# A nanobody against the antiterminator Rof

The target is Rof, a transcriptional antiterminator from Pleurocapsales: MSNYTPVSCELYDHLEAIATLKQECSLTYKQENGQWAKARGKIVDVYAADGADWCKLSDDTVIRLDQIEDFESN

The starting binder is a nanobody: EVQLQASGGGLVQAGGSLRLSCAASGSDFSIYSAAWYRQSPGKERELVAKSWSGRIYYADSVKGRFTISNDAAKNTVDLQMNSLKPEDTAVYYCNAKVISLSGTNIRIRSVWGQGTQVTVSS

The site combines a target helix bearing L11, H14 and I18, a strand running from E69 to S73, and an acidic patch formed by D53 and D66. The binder's CDR3 lies against the helix and pairs with the strand, while CDR2 faces the acidic patch. Nanobody numbering is sequential, not an antibody scheme.

All structures and outcomes here are computer predictions of how well the proteins fit together, not measurements. Each candidate is compared with the parent sequence, the best design up to that point.

## Along the target helix

I106L, in CDR3, is expected to help. Isoleucine touches target H14 and I18, and leucine also reaches L15 and F71 while keeping the backbone hydrogen bonds to S73. Branching farther from the backbone probably lets it fill the space between helix and strand better. L106 joins the parent sequence.

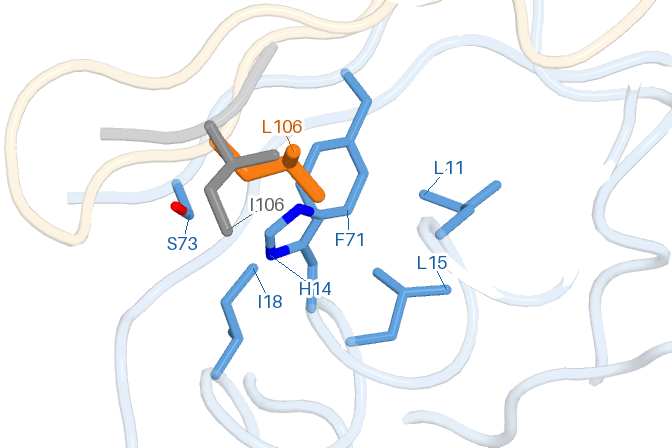
I106L beside target L15, I18 and F71, with the old side chain gray, the new one orange and target residues blue. Each close-up shows one of several predicted models, with close polar atoms joined by dashes; the text goes by what most predictions agree on, which may be fewer bonds.

R55F/L106M, spanning CDR2 and CDR3, is predicted to be damaging. The candidate has no reliable modelled placement, so its contacts cannot be read. Phenylalanine cannot replace R55's salt bridge to target D53, and methionine is more flexible than leucine, but either could be responsible. The pair is dropped.

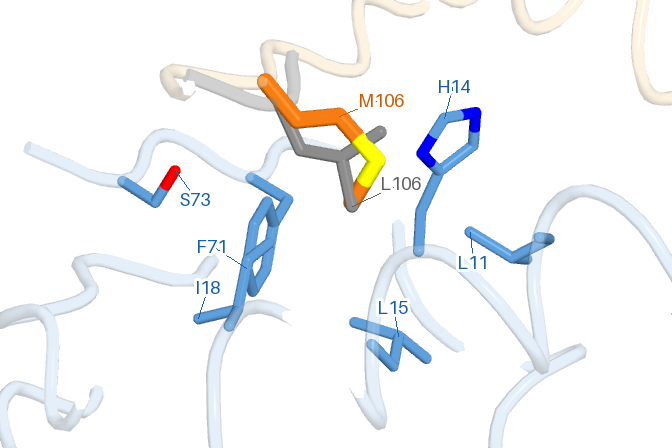
L106M with target L11, H14, L15, I18, F71 and S73.

L101V, in CDR3, leaves the modelled interaction essentially unchanged. Both side chains rest against target H14, so leucine's extra length seems to add little. The parent keeps L101.

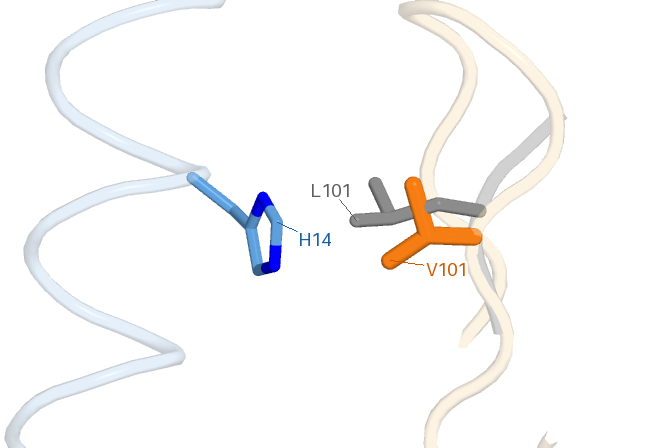
L101V next to target H14.

S30V, in CDR1, is expected to hurt. Serine has no lasting contact, whereas valine meets target V7 and E10. Elsewhere, binder T104 loses a hydrogen bond to target Q23. A nonpolar group may be a poor neighbor for the E10 carboxylate, and S30 stays.

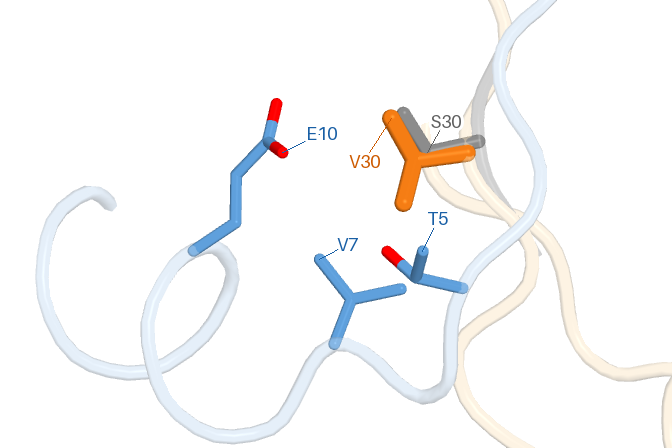
S30V near target T5, V7 and E10.

With I99F, in CDR3, the modelled interaction gets stronger. Isoleucine touches only target L11, while phenylalanine spreads across V7, E10, L11 and H14. Its broad ring plausibly covers more of this helix face. Binder K97 also gains a hydrogen bond to the target I68 backbone, though binder Y32 loses contact with target D66. F99 is carried forward.

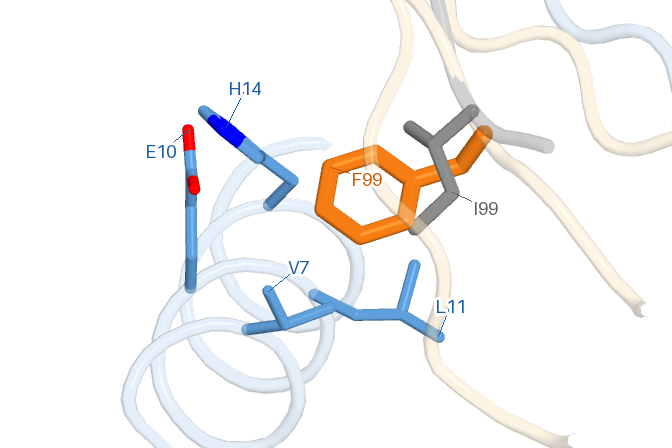
I99F against target V7, E10, L11 and H14.

## Between the helix and the strand

L101F/N105Q, both in CDR3, is predicted to be tolerated. Phenylalanine meets target H14 as leucine does. Glutamine lacks asparagine's hydrogen bond to target Q23 and only grazes S73 and N74. Binder R107 loses its salt bridge to target D70, while binder L106 gains contact with H14. With no net benefit, neither substitution is kept.

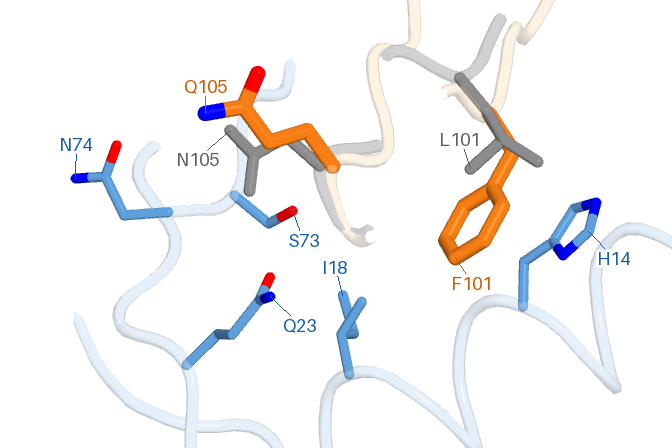
L101F/N105Q with target H14, I18, Q23, S73 and N74.

L106G/R109K, also in CDR3, makes the modelled interaction much weaker. Glycine gives up leucine's contacts with target L11, L15, I18 and F71, along with the hydrogen bonds to S73, and the binder settles differently. R109 only brushes target E69 and D70, and lysine holds no contact. Emptying the hydrophobic groove is the likelier cause, though it is not isolated. The pair is discarded.

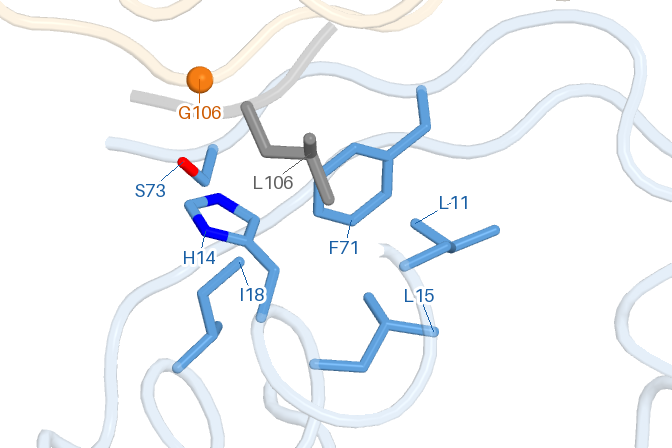
L106G with target L11, H14, L15, I18, F71 and S73.

## The acidic patch and the rim of the site

K50R/G54S, in CDR2, is expected to hurt. Arginine keeps the salt bridge to target D66 but loses lysine's close fit and hydrogen bond to that residue's backbone. Both lie near the positive target R64. Serine lacks glycine's faint contact with target N3 and Y4, and binder S53 loses its hydrogen bond to target D53. Either substitution might disturb the loop, and neither is kept.

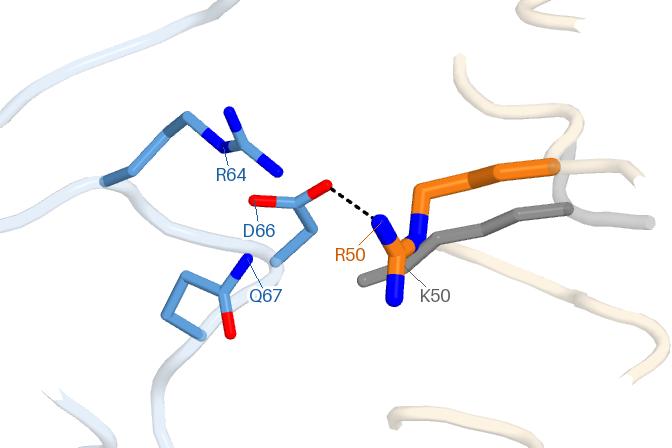
K50R near target R64, D66 and Q67.

Y32F, in CDR1, makes no appreciable predicted difference. The ring still meets target L11, but its contact with L65 and the hydrogen bond to the L65 backbone disappear. The hydroxyl appears dispensable, though Y32 remains in the parent.

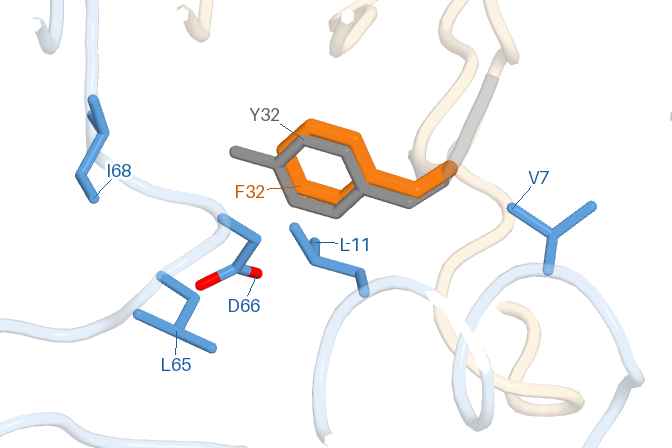
Y32F among target V7, L11, L65, D66 and I68.

S30R is predicted to be neutral. Arginine forms a salt bridge with target E10, which serine only skims, while binder Y32 loses contact with target L65. An ion pair at the rim may barely repay the cost of shedding water. S30 is retained.

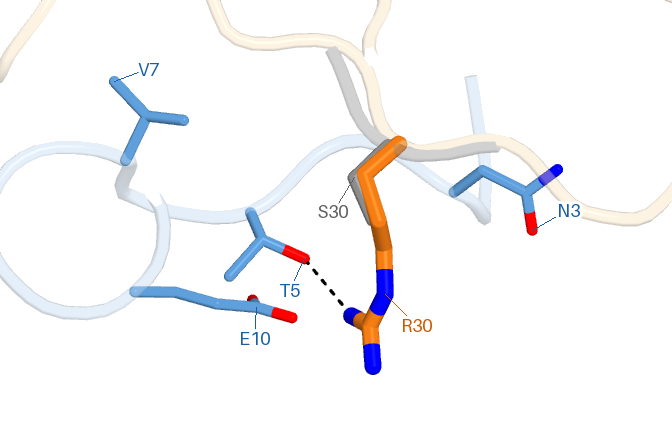
S30R near target N3, T5, V7 and E10.

With L101R, the modelled interaction holds steady. Arginine keeps the contact with target H14 and adds a hydrogen bond to it, while binder T104 loses its bond to target Q23. Since valine also does as well as leucine, this position looks permissive. The parent is unchanged.

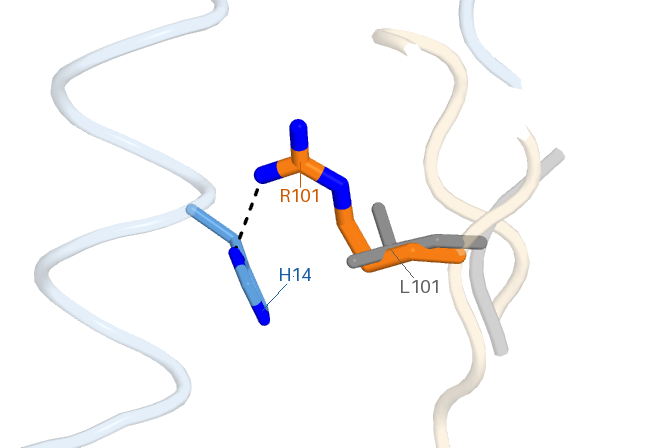
L101R beside target H14.

G54S/R109E, in CDR2 and CDR3, is predicted to be severely damaging. The light contacts of G54 with target N3 and Y4, and of R109 with target E69 and D70, vanish. The binder moves, and its S53 loses the hydrogen bond to target D53. Glutamate may be repelled by the acidic strand, or the loop may need glycine's flexibility. Charge cannot be assumed to explain it, since the candidate with K109 also fares badly. Both substitutions are dropped.

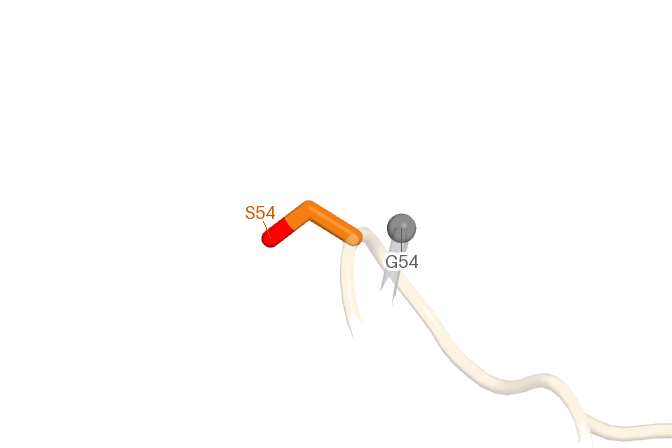
G54S, with the old binder overlaid on the new pose and no target residue close enough to draw.

## Around target L11 and L65

W52V/S53M, in CDR2, is predicted to be advantageous. Valine touches target D66 as tryptophan does. Methionine trades serine's hydrogen bond to target D53 for contacts with target S8, L11, Y12, D53 and L65, although binder R55 loses a hydrogen bond to the target G51 backbone. The flexible nonpolar chain seems to fill a pocket, and valine may give it room. Their contributions cannot be separated, and both enter the parent sequence.

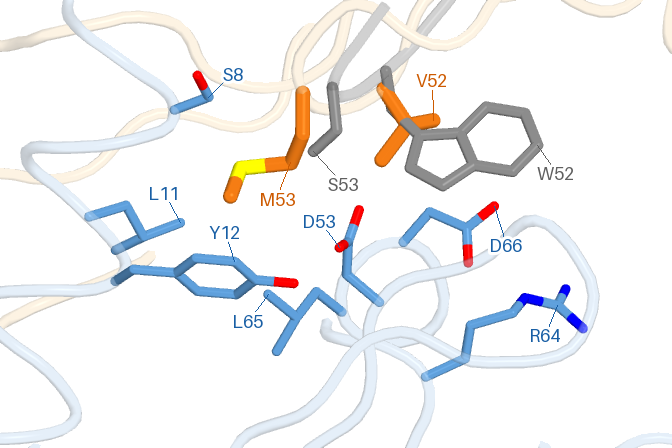
W52V/S53M with target S8, L11, Y12, D53, R64, L65 and D66.

Y32F, tried on this new parent, is again expected to be tolerated. Phenylalanine now keeps contact with both target L11 and L65, losing only the hydrogen bond to the L65 backbone. The ring appears to do the useful work. Y32 stays.

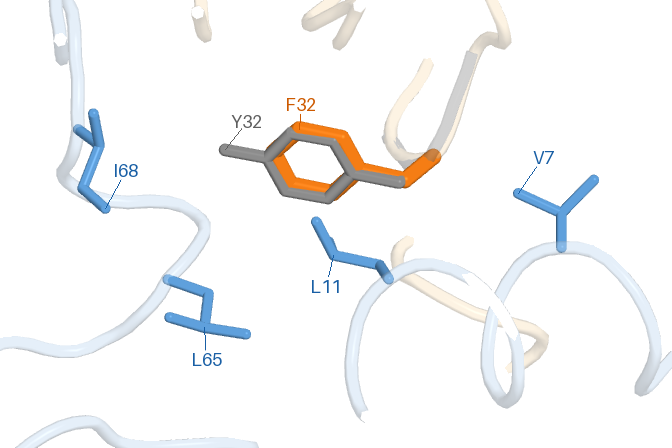
Y32F near target V7, L11, L65 and I68.

Y32H is expected to hurt badly. Histidine leaves target L65 for V7 and S8, hydrogen bonding to the S8 backbone while still touching L11. The binder repositions, and its K50 loses the salt bridge to target D66. Given that phenylalanine is tolerated, the likely problem is a smaller, more polar ring in a hydrophobic spot. It is not adopted.

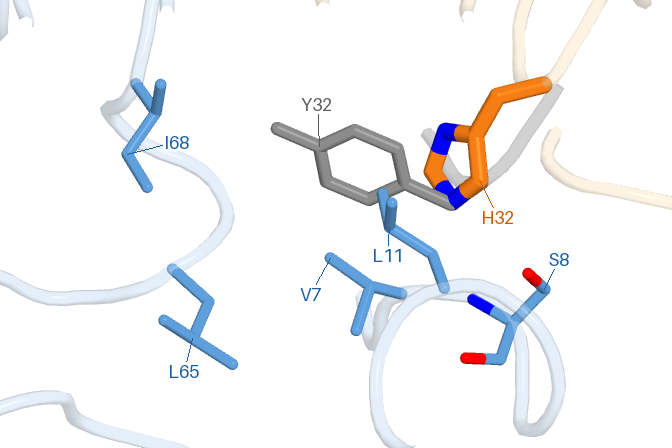
Y32H with target V7, S8, L11, L65 and I68.

Under K50R/M53Y, the modelled interaction weakens sharply. Arginine preserves the salt bridge to target D66, but tyrosine retains only target L11 from methionine's pocket. A rigid ring may be unable to follow methionine inside. K50R also appears in an earlier weaker candidate, however, so it may share the cost. The parent keeps K50 and M53.

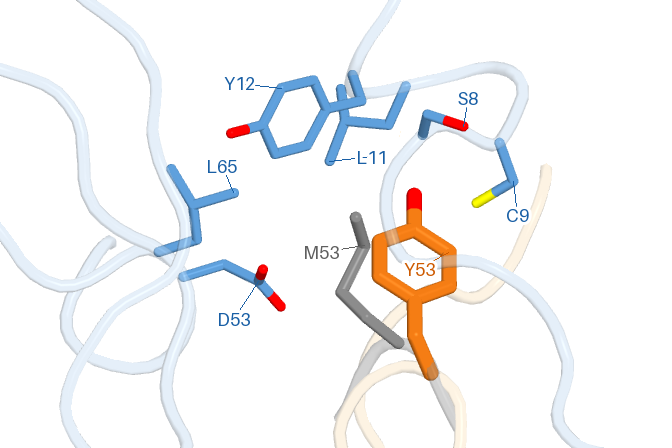
M53Y with target S8, C9, L11, Y12, D53 and L65.

## The strand at target E69

S110R, in CDR3, is predicted to be strongly damaging. The backbone pairing with target E69 persists, and a salt bridge replaces serine's other hydrogen bond to it. Farther along, binder N105 loses contact with target N74. These changes do not readily explain so large a loss, though a short polar side chain may fit this spot better. S110 is retained.

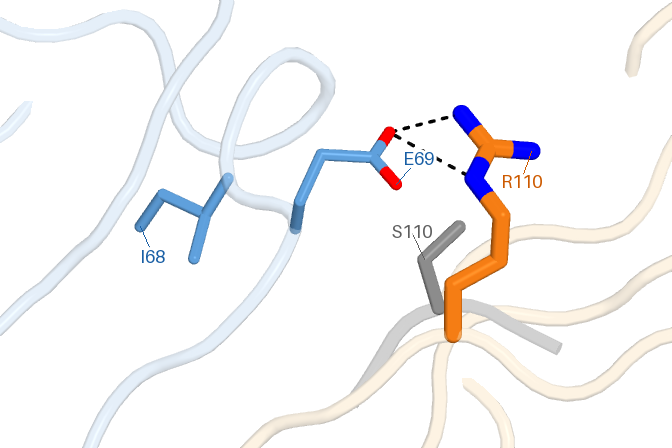
S110R beside target I68 and E69.

## What the site asks of a binder

The best design carries W52V/S53M/I99F/I106L, and its confidently modelled interface is predicted to be far better than the starting one.

Its sequence is: EVQLQASGGGLVQAGGSLRLSCAASGSDFSIYSAAWYRQSPGKERELVAKSVMGRIYYADSVKGRFTISNDAAKNTVDLQMNSLKPEDTAVYYCNAKVFSLSGTNLRIRSVWGQGTQVTVSS

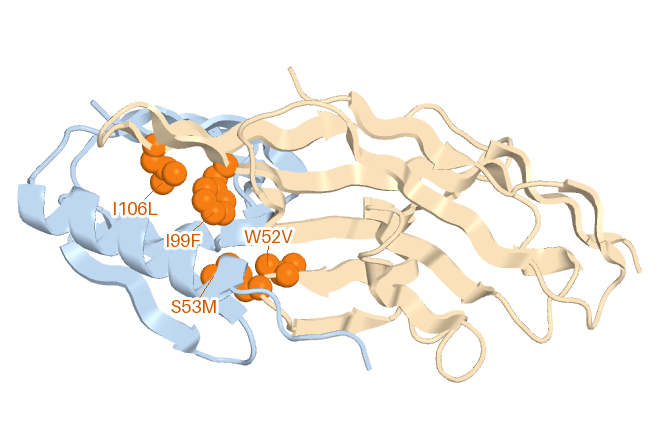
The final complex, with the target pale blue, the binder pale orange and side chains that differ from the start as orange spheres.

The predictions favor well-fitted hydrophobic side chains around target L11. In the binder, this means leucine at 106 between helix and strand, phenylalanine at 99 across the helix, and tyrosine or phenylalanine at 32. Methionine at 53, paired with valine at 52, is favored for the pocket by target Y12 and L65.

Polar contacts frame this core. Binder L106, I108 and S110 pair their backbones with the target strand, while binder K50, R55, K97 and R107 form salt bridges with target D66, D53, E69 and D70, respectively. Most of these links are not tested individually. Position 101 accepts varied side chains.

The predictions argue against histidine at 32, arginine at 110 and valine at 30. They also caution against R50, Y53, S54, F55, M106, G106 and changes at 109, though these are seen only in pairs. Extra salt bridges to this acidic target bring no predicted gain at binder positions 30 or 110, whereas every favored candidate extends nonpolar contact with the helix.